# Reading a nanobody interface with acyl carrier protein

An asparagine in a loop, with helices nearby, marks this site on acyl carrier protein from Flavobacteriales. The binder is a nanobody. All structures and binding effects described here are predicted, not measured.

Target sequence: MDEFKIRFNKLLVHKFGVHQNQIRPEAYFTKDLGADMLDIVELMLEFENEFNIAIPENEAEKLNTFGDAETYIRNVIENADS

Starting nanobody: QGQLVESGGGLVQPGGSLRLSCADAGDGISITTMAWYRQAPGKERELVARISYNGSTKYADFVKGRFTISRDNAKSTLYLQMNSLKPEDTAMYYCAGVRVSADGEETPNYWGQGTRVTVSA

A model of the two together, with the target as the first chain:
Amino acid sequence: MDEFKIRFNKLLVHKFGVHQNQIRPEAYFTKDLGADMLDIVELMLEFENEFNIAIPENEAEKLNTFGDAETYIRNVIENADS
Amino acid sequence: QGQLVESGGGLVQPGGSLRLSCADAGDGISITTMAWYRQAPGKERELVARISYNGSTKYADFVKGRFTISRDNAKSTLYLQMNSLKPEDTAMYYCAGVRVSADGEETPNYWGQGTRVTVSA
Repeated sequence: MDEFKIRFNKLLVHKFGVHQNQIRPEAYFTKDLGADMLDIVELMLEFENEFNIAIPENEAEKLNTFGDAETYIRNVIENADS
Repeated sequence: QGQLVESGGGLVQPGGSLRLSCADAGDGISITTMAWYRQAPGKERELVARISYNGSTKYADFVKGRFTISRDNAKSTLYLQMNSLKPEDTAMYYCAGVRVSADGEETPNYWGQGTRVTVSA
């Protein structure tokens, strides 16, 4: 597990109190974890701060699962020179 | 976002070398884009070098191969090796965290307090 995934998982564990085995790419923030809109906004801010990235609101709206968020953030930090 | 502390500045003769260090107590240096900026008296702060998450580097044109940015993830430390120093390199040097967006925009958004480099005979 690379450093990115370790930090990503830690944020989810801390924010939602989930166990690491509950962090599946297909899991939804809303229906699987019961996150409301405020929880999601707070989580996106935490991602922005942890990885020092910008997540515009129109992009954040598309990040409905753990996998969606992971893929987006990796793309931003790994493709900074594209 | 961590607290950045620069060190390694000082007085050096032209042609000399210095190695600047930047420590991050927040341990963000290994996972984020980091940069060195400088500001000479009466001038605007300017990019010197930056290093991305994957290790890709960019340098300002005035560097011309004299400086090398690097980092040590185990120590959470960013470095700037400065060789062949010139009087025009005299400035405050700042370590910065850089915010990155999907369109490739890079914006410095947090800073250390700086370390002074003076190059004179």

Numbering is sequential along each chain, not by an antibody scheme. The asparagine, target N52, meets the binder's CDR1 and CDR3 loops. CDR1 also reaches target E3, F4, R7 and F51, while CDR2 faces target I77, E78 and D81.

Changes are always in the binder. Each mutant is built on and compared with the template, the best design so far.

## CDR1 and the central target loop

Binder I31 rests against target E3, F4, R7 and F51, R99 against target N52, I53 and A54, and A102 against target Y72. I to Q at position 31, R to M at 99 and A to V at 102: keep or toss?

Result: Toss; predicted binding worsens. Q31 loses target F4 and F51, and M99 loses target A54, although V102 adds target V76 and N79. Polar glutamine may suit the aromatic patch poorly, but its effect is not isolated.

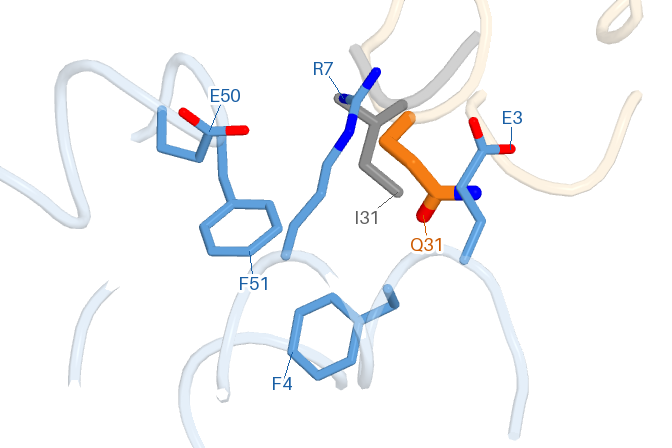
I to Q at position 31, with the old side chain gray, the new one orange, and target residues including F4 and F51 blue. Dashes in these pictures mark polar contacts in a single prediction; the text follows the consensus of the predictions, so the two can differ.

Binder D27 forms a salt bridge with target R7, and R99 lies along the target loop. How do D to E at position 27 and R to Y at 99 affect the thermodynamic favourability of binding?

Result: It is predicted to fall sharply. No reliable bound arrangement emerges, so contacts cannot explain the loss.

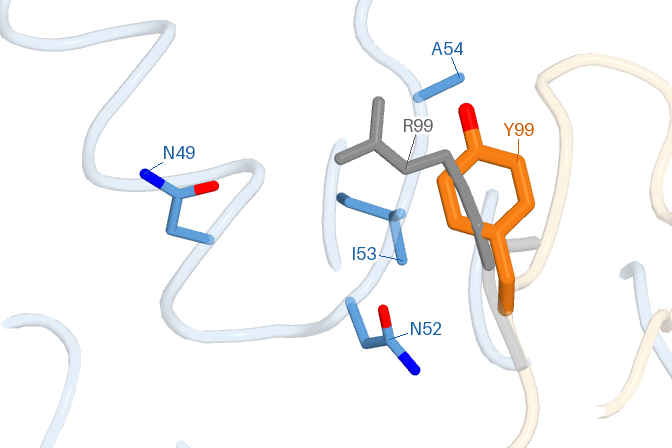
R to Y at position 99, near target N52, I53 and A54.

Binder T32 touches target F51 and N52, while D103 has no lasting contact. Do T to K at position 32 and D to S at 103 make a better or a worse binder?

Result: A better binder, as predicted, and both changes enter the template. K32 touches target N52, and binder R50 gains a hydrogen bond to the backbone of target A80. The more positive net charge may suit this acidic target.

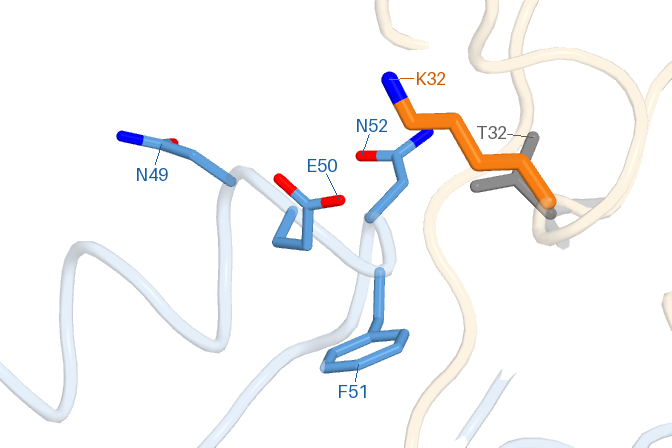
T to K at position 32, near target E50, F51 and N52.

Binder G28 grazes target R7, I31 covers the patch around target F4 and F51, and N54 hydrogen-bonds to target D81. G to T at position 28, I to L at 31 and N to T at 54: keep or toss?

Result: Keep; predicted binding improves, and all three carry forward. Their partners stay the same, but binder S30, S52 and A102 gain contacts with target R7, A80 and Y72, respectively. The loops may settle more snugly together.

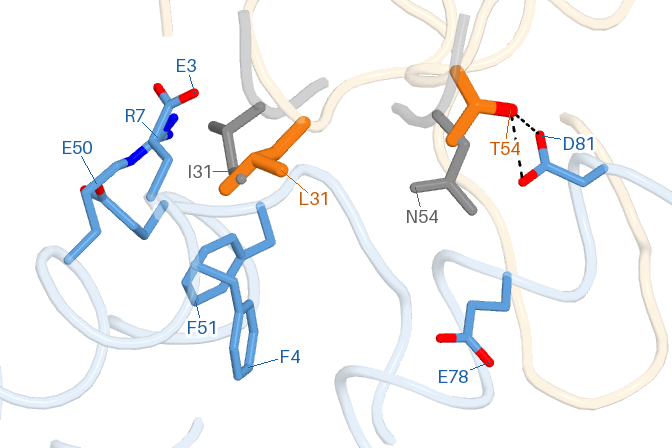
I to L at position 31 and N to T at 54, with target F4, F51 and D81.

## CDR3 and its surroundings

The backbone of binder V98 hydrogen-bonds to target N52, and R99 lies against target N52 through A54. What do V to G at position 98 and R to L at 99 do to the favourability of binding?

Result: It drops steeply in the model, which cannot place the binder with confidence. Glycine may loosen CDR3, while leucine lacks arginine's reach and charge.

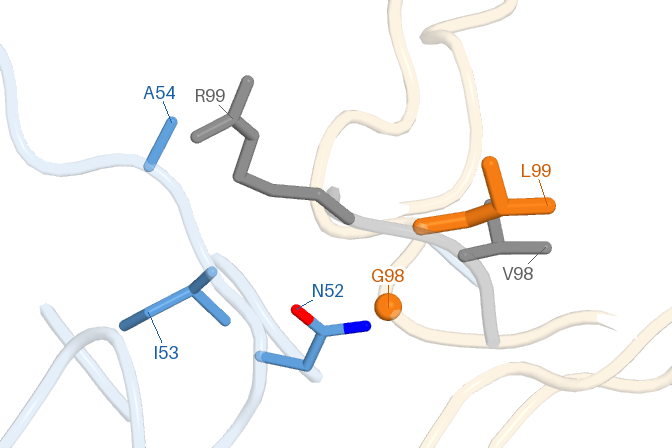
V to G at position 98 and R to L at 99, overlaid on the template's pose beside target N52, I53 and A54.

Binder T28 brushes target R7, and S101 brushes target A54, V76 and N79. Is the binder better or worse with T to V at position 28 and S to G at 101?

Result: Much worse, by prediction. V28 still brushes target R7, but G101 loses target N79, and the contacts just gained by binder S30, S52 and A102 disappear. Even lightly touching residues may help position a loop.

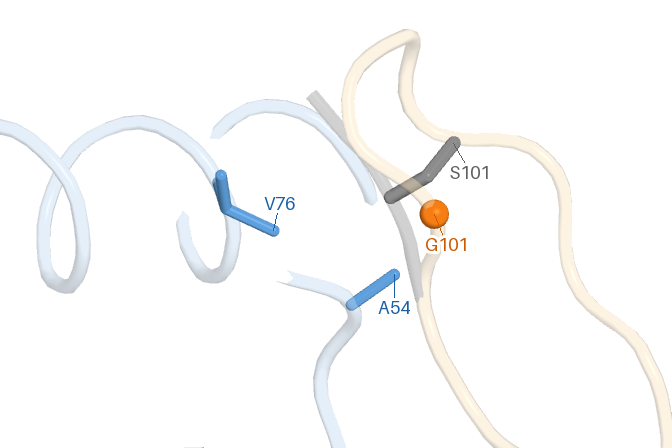
S to G at position 101, near target A54 and V76.

Binder R50 hydrogen-bonds to the backbone of target A80. Binder G97 skims target N52, to which binder N109 hydrogen-bonds. R to E at position 50, G to L at 97 and N to W at 109: keep or toss?

Result: Toss; computed binding worsens greatly, with no dependable pose. Crowding at target N52 and repulsion near target D81 are both plausible.

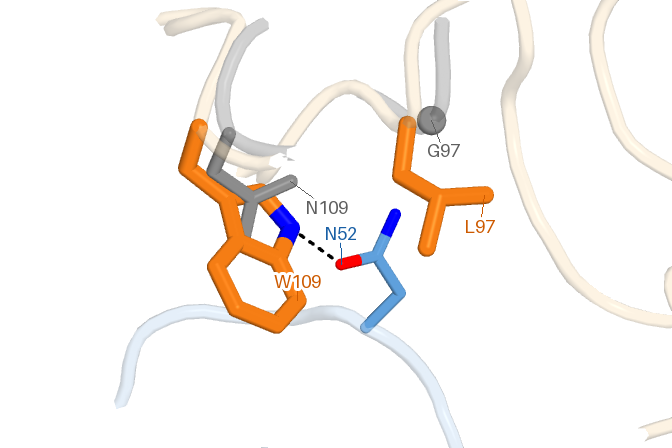
G to L at position 97 and N to W at 109, beside target N52.

## Around the target's C-terminal helix

Binder Y53 leans on target I77 and E78, and T54 hydrogen-bonds to target D81. How does the favourability of binding respond to Y to H at position 53 and T to N at 54?

Result: It goes up in the prediction, and this mutant becomes the template. H53 retains the packing and adds a hydrogen bond to target D81, which the restored N54 also bonds. Histidine's added bond is a likely contributor, though the changes come together.

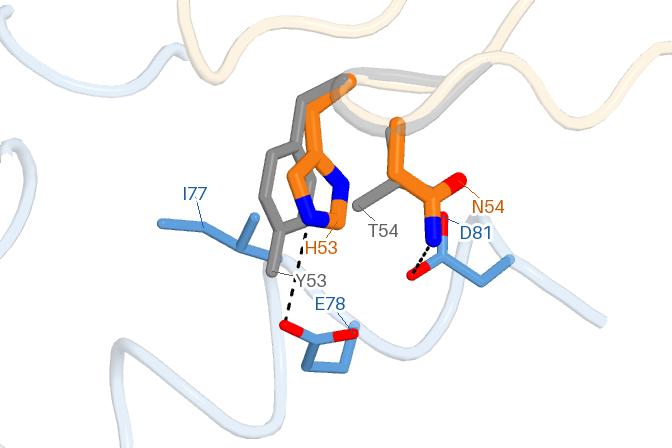
Y to H at position 53 and T to N at 54, with target I77, E78 and D81.

Binder S30 hydrogen-bonds to target E3 and, through its backbone, R7; binder H53 bonds to target D81. Would you expect a better or a worse binder from S to V at position 30 and H to I at 53?

Result: A far worse one, as modelled. V30 only grazes its partners, and binder I53 keeps the packing without the bond to target D81. Neither new side chain can hydrogen-bond, which probably matters beside these acids.

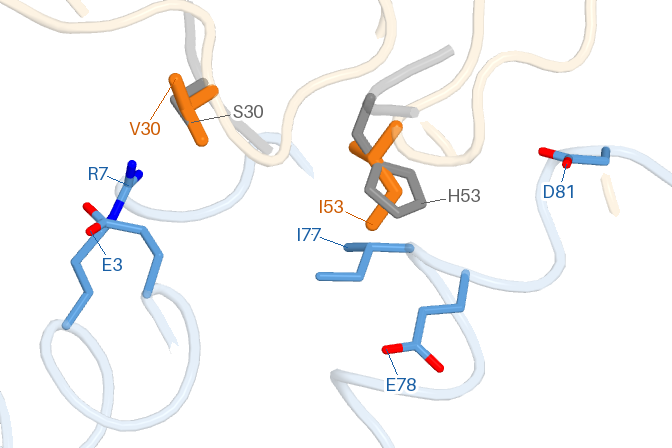
S to V at position 30 and H to I at 53, with target E3, R7, I77 and D81.

Binder V100 pairs backbone to backbone with target N52 and A54 and touches target A80. Binder Y110 rests on target N52. V to W at position 100 and Y to H at 110: keep or toss?

Result: Toss; expected binding is much weaker. W100 preserves the pairing and adds target N79, but H110 has no steady contact. Tryptophan's bulk or the lost tyrosine packing may be responsible.

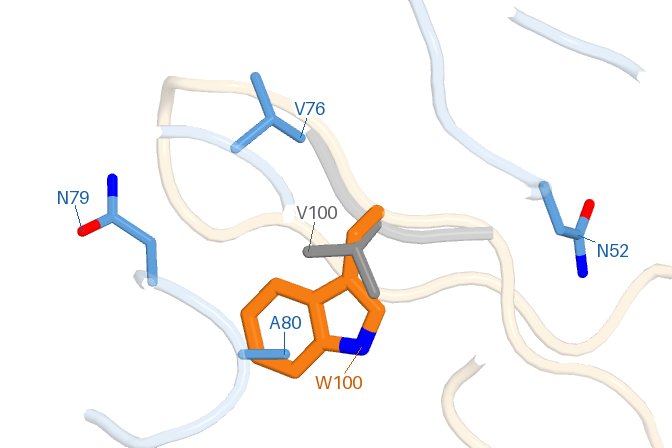
V to W at position 100, among target N52, V76, N79 and A80.

## The aromatic patch and its edges

Binder L31 contacts target E3, F4, R7 and F51, K32 contacts target F51 and N52, and H53 contacts target I77, E78 and D81. How is binding favourability affected by L to F at position 31, K to T at 32 and H to Y at 53?

Result: It is computed to fall a long way. F31 keeps the same neighbours, but T32 touches only target N52 and Y53 only target I77. Losing the positive charge and histidine's hydrogen bond may both count.

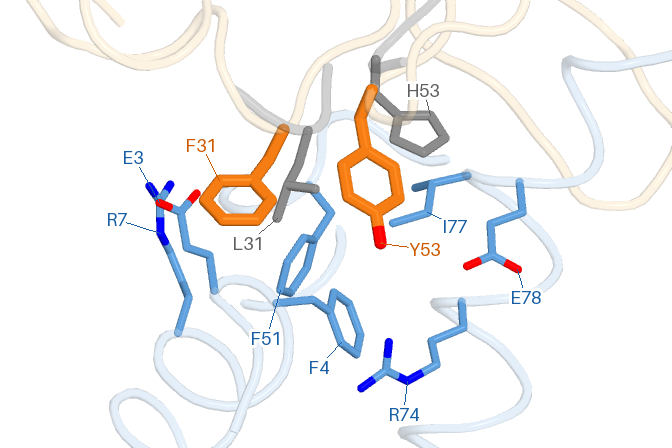
L to F at position 31 and H to Y at 53, with target F4, F51, I77 and E78.

Binder L31 sits on the aromatic patch, and N109 hydrogen-bonds to target N52. Do L to F at position 31 and N to D at 109 give a better or a worse binder?

Result: A much worse predicted binder. F31 leaves the patch for target N52, and D109 makes no stable contact. Both mutants with F31 fare badly, suggesting a poor fit, though neither isolates it.

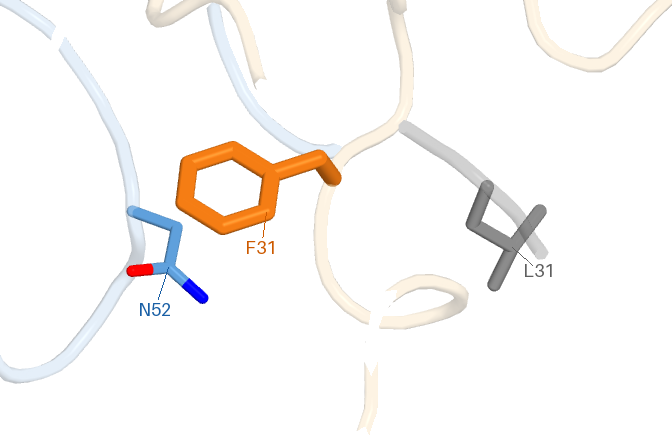
L to F at position 31 near target N52, with the template overlaid on the mutant's pose.

Binder T28 and K58 lightly touch target R7 and S82, respectively. T to V at position 28 and K to A at 58: keep or toss?

Result: Toss; modelled binding worsens greatly. V28 still grazes target R7, A58 loses contact, and binder S52 loses its hydrogen bond to target D81. The old residues' faint contacts hardly explain so large a drop; loop shape or charge might.

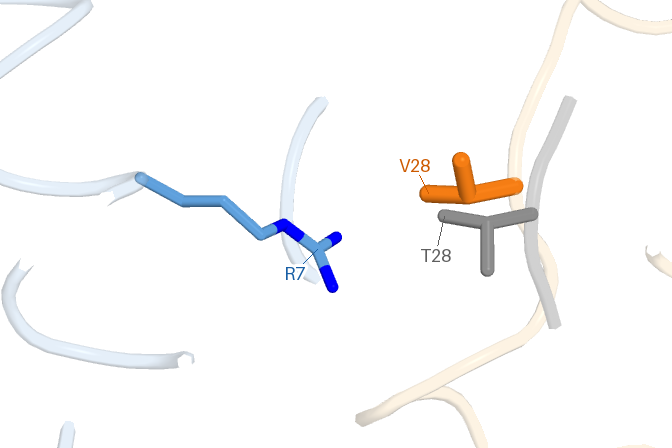
T to V at position 28, beside target R7.

Binder L31 meets the aromatic patch, R50 the backbone of target A80, and R99 the target loop. Where does the favourability of binding go with L to I at position 31, R to D at 50 and R to I at 99?

Result: Far down, by prediction, with no trustworthy pose. Earlier templates accommodate I31, so losing the arginines against an acidic target is the likelier cause.

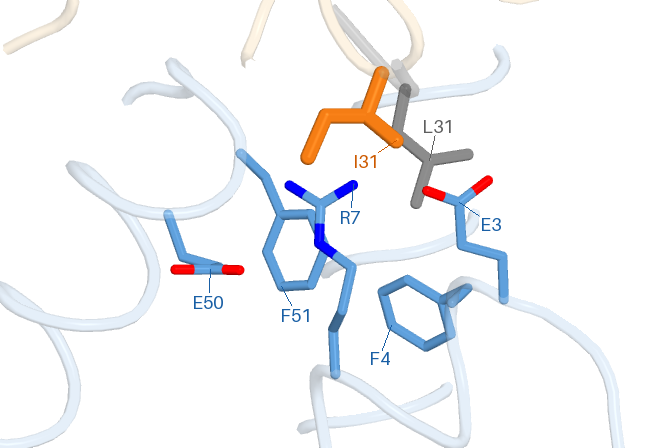
L to I at position 31, overlaid on the template's pose near target F4, R7 and F51.

Binder K32 touches target F51 and N52, the V98 backbone bonds to target N52, and S103 skims target N79. Could you assess whether K to Y at position 32, V to I at 98 and S to R at 103 make a better or a worse binder?

Result: Neither; predicted binding stays comparable, and the template stands. Y32 adds packing and a hydrogen bond to the backbone of target E50, I98 keeps its bond, and R103 grazes target E59. Losses elsewhere, including binder Y110's packing, may offset the gains.

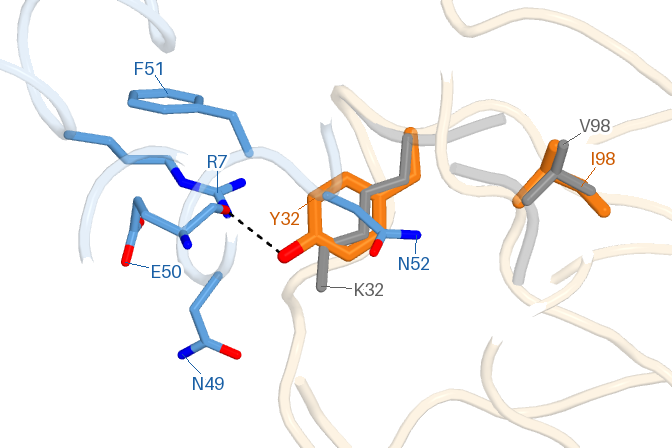
K to Y at position 32 and V to I at 98, with target E50, F51 and N52.

Binder K32 lies against target F51 and N52, while H53 engages target I77, E78 and D81. K to P at position 32 and H to Y at 53: keep or toss?

Result: Toss; predicted binding is far weaker. The binder shifts: P32 meets target F51 and I77, Y53 reaches target F4, and L31 loses target E3 and F4. Proline may reshape CDR1, and the bond from position 53 to target D81 is also gone.

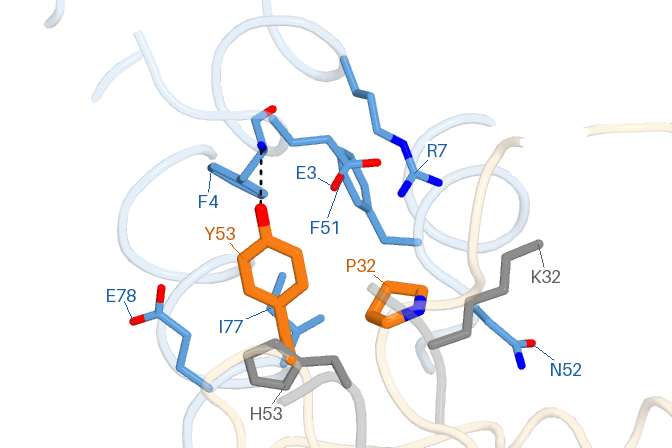
K to P at position 32 and H to Y at 53, with target F4, F51, N52 and I77.

## The whole interface

The best design carries T28, L31, K32, H53 and S103, with position 54 back at N. It is predicted to bind far better than the start.

Final nanobody: QGQLVESGGGLVQPGGSLRLSCADAGDTISLKTMAWYRQAPGKERELVARISHNGSTKYADFVKGRFTISRDNAKSTLYLQMNSLKPEDTAMYYCAGVRVSASGEETPNYWGQGTRVTVSA

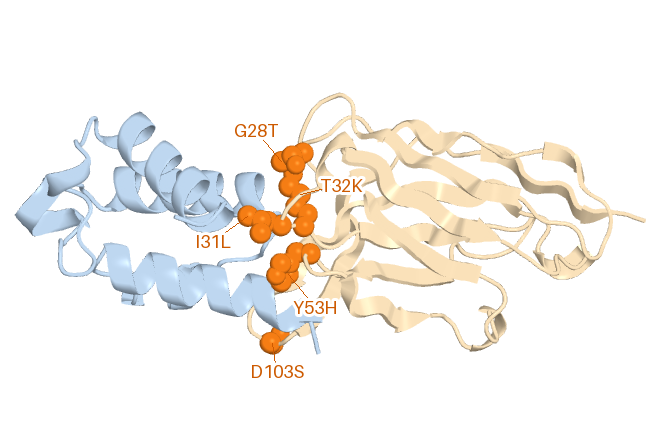
The final complex, with the target pale blue, the binder pale orange, and side chains that differ from the start as orange spheres.

In CDR1, the predictions favor a medium-sized aliphatic residue at position 31 against target F4 and F51, a small hydrogen-bonding one at 30, and lysine at 32, where tyrosine may also serve. In CDR2, they favor polar S52, H53, N54 and S56 around target D81. In CDR3, they favor backbone bonds from V98 and V100 to the target loop, with binder N109 and Y110 supporting target N52. Arginine is worth retaining at binder positions 50 and 99.

Because every mutant combines changes, the cautions are inferences. The predictions weigh against acids at binder position 50, glutamine or phenylalanine at 31, proline at 32, valine at 28, glycine at 98 or 101, and tryptophan at 100 or 109.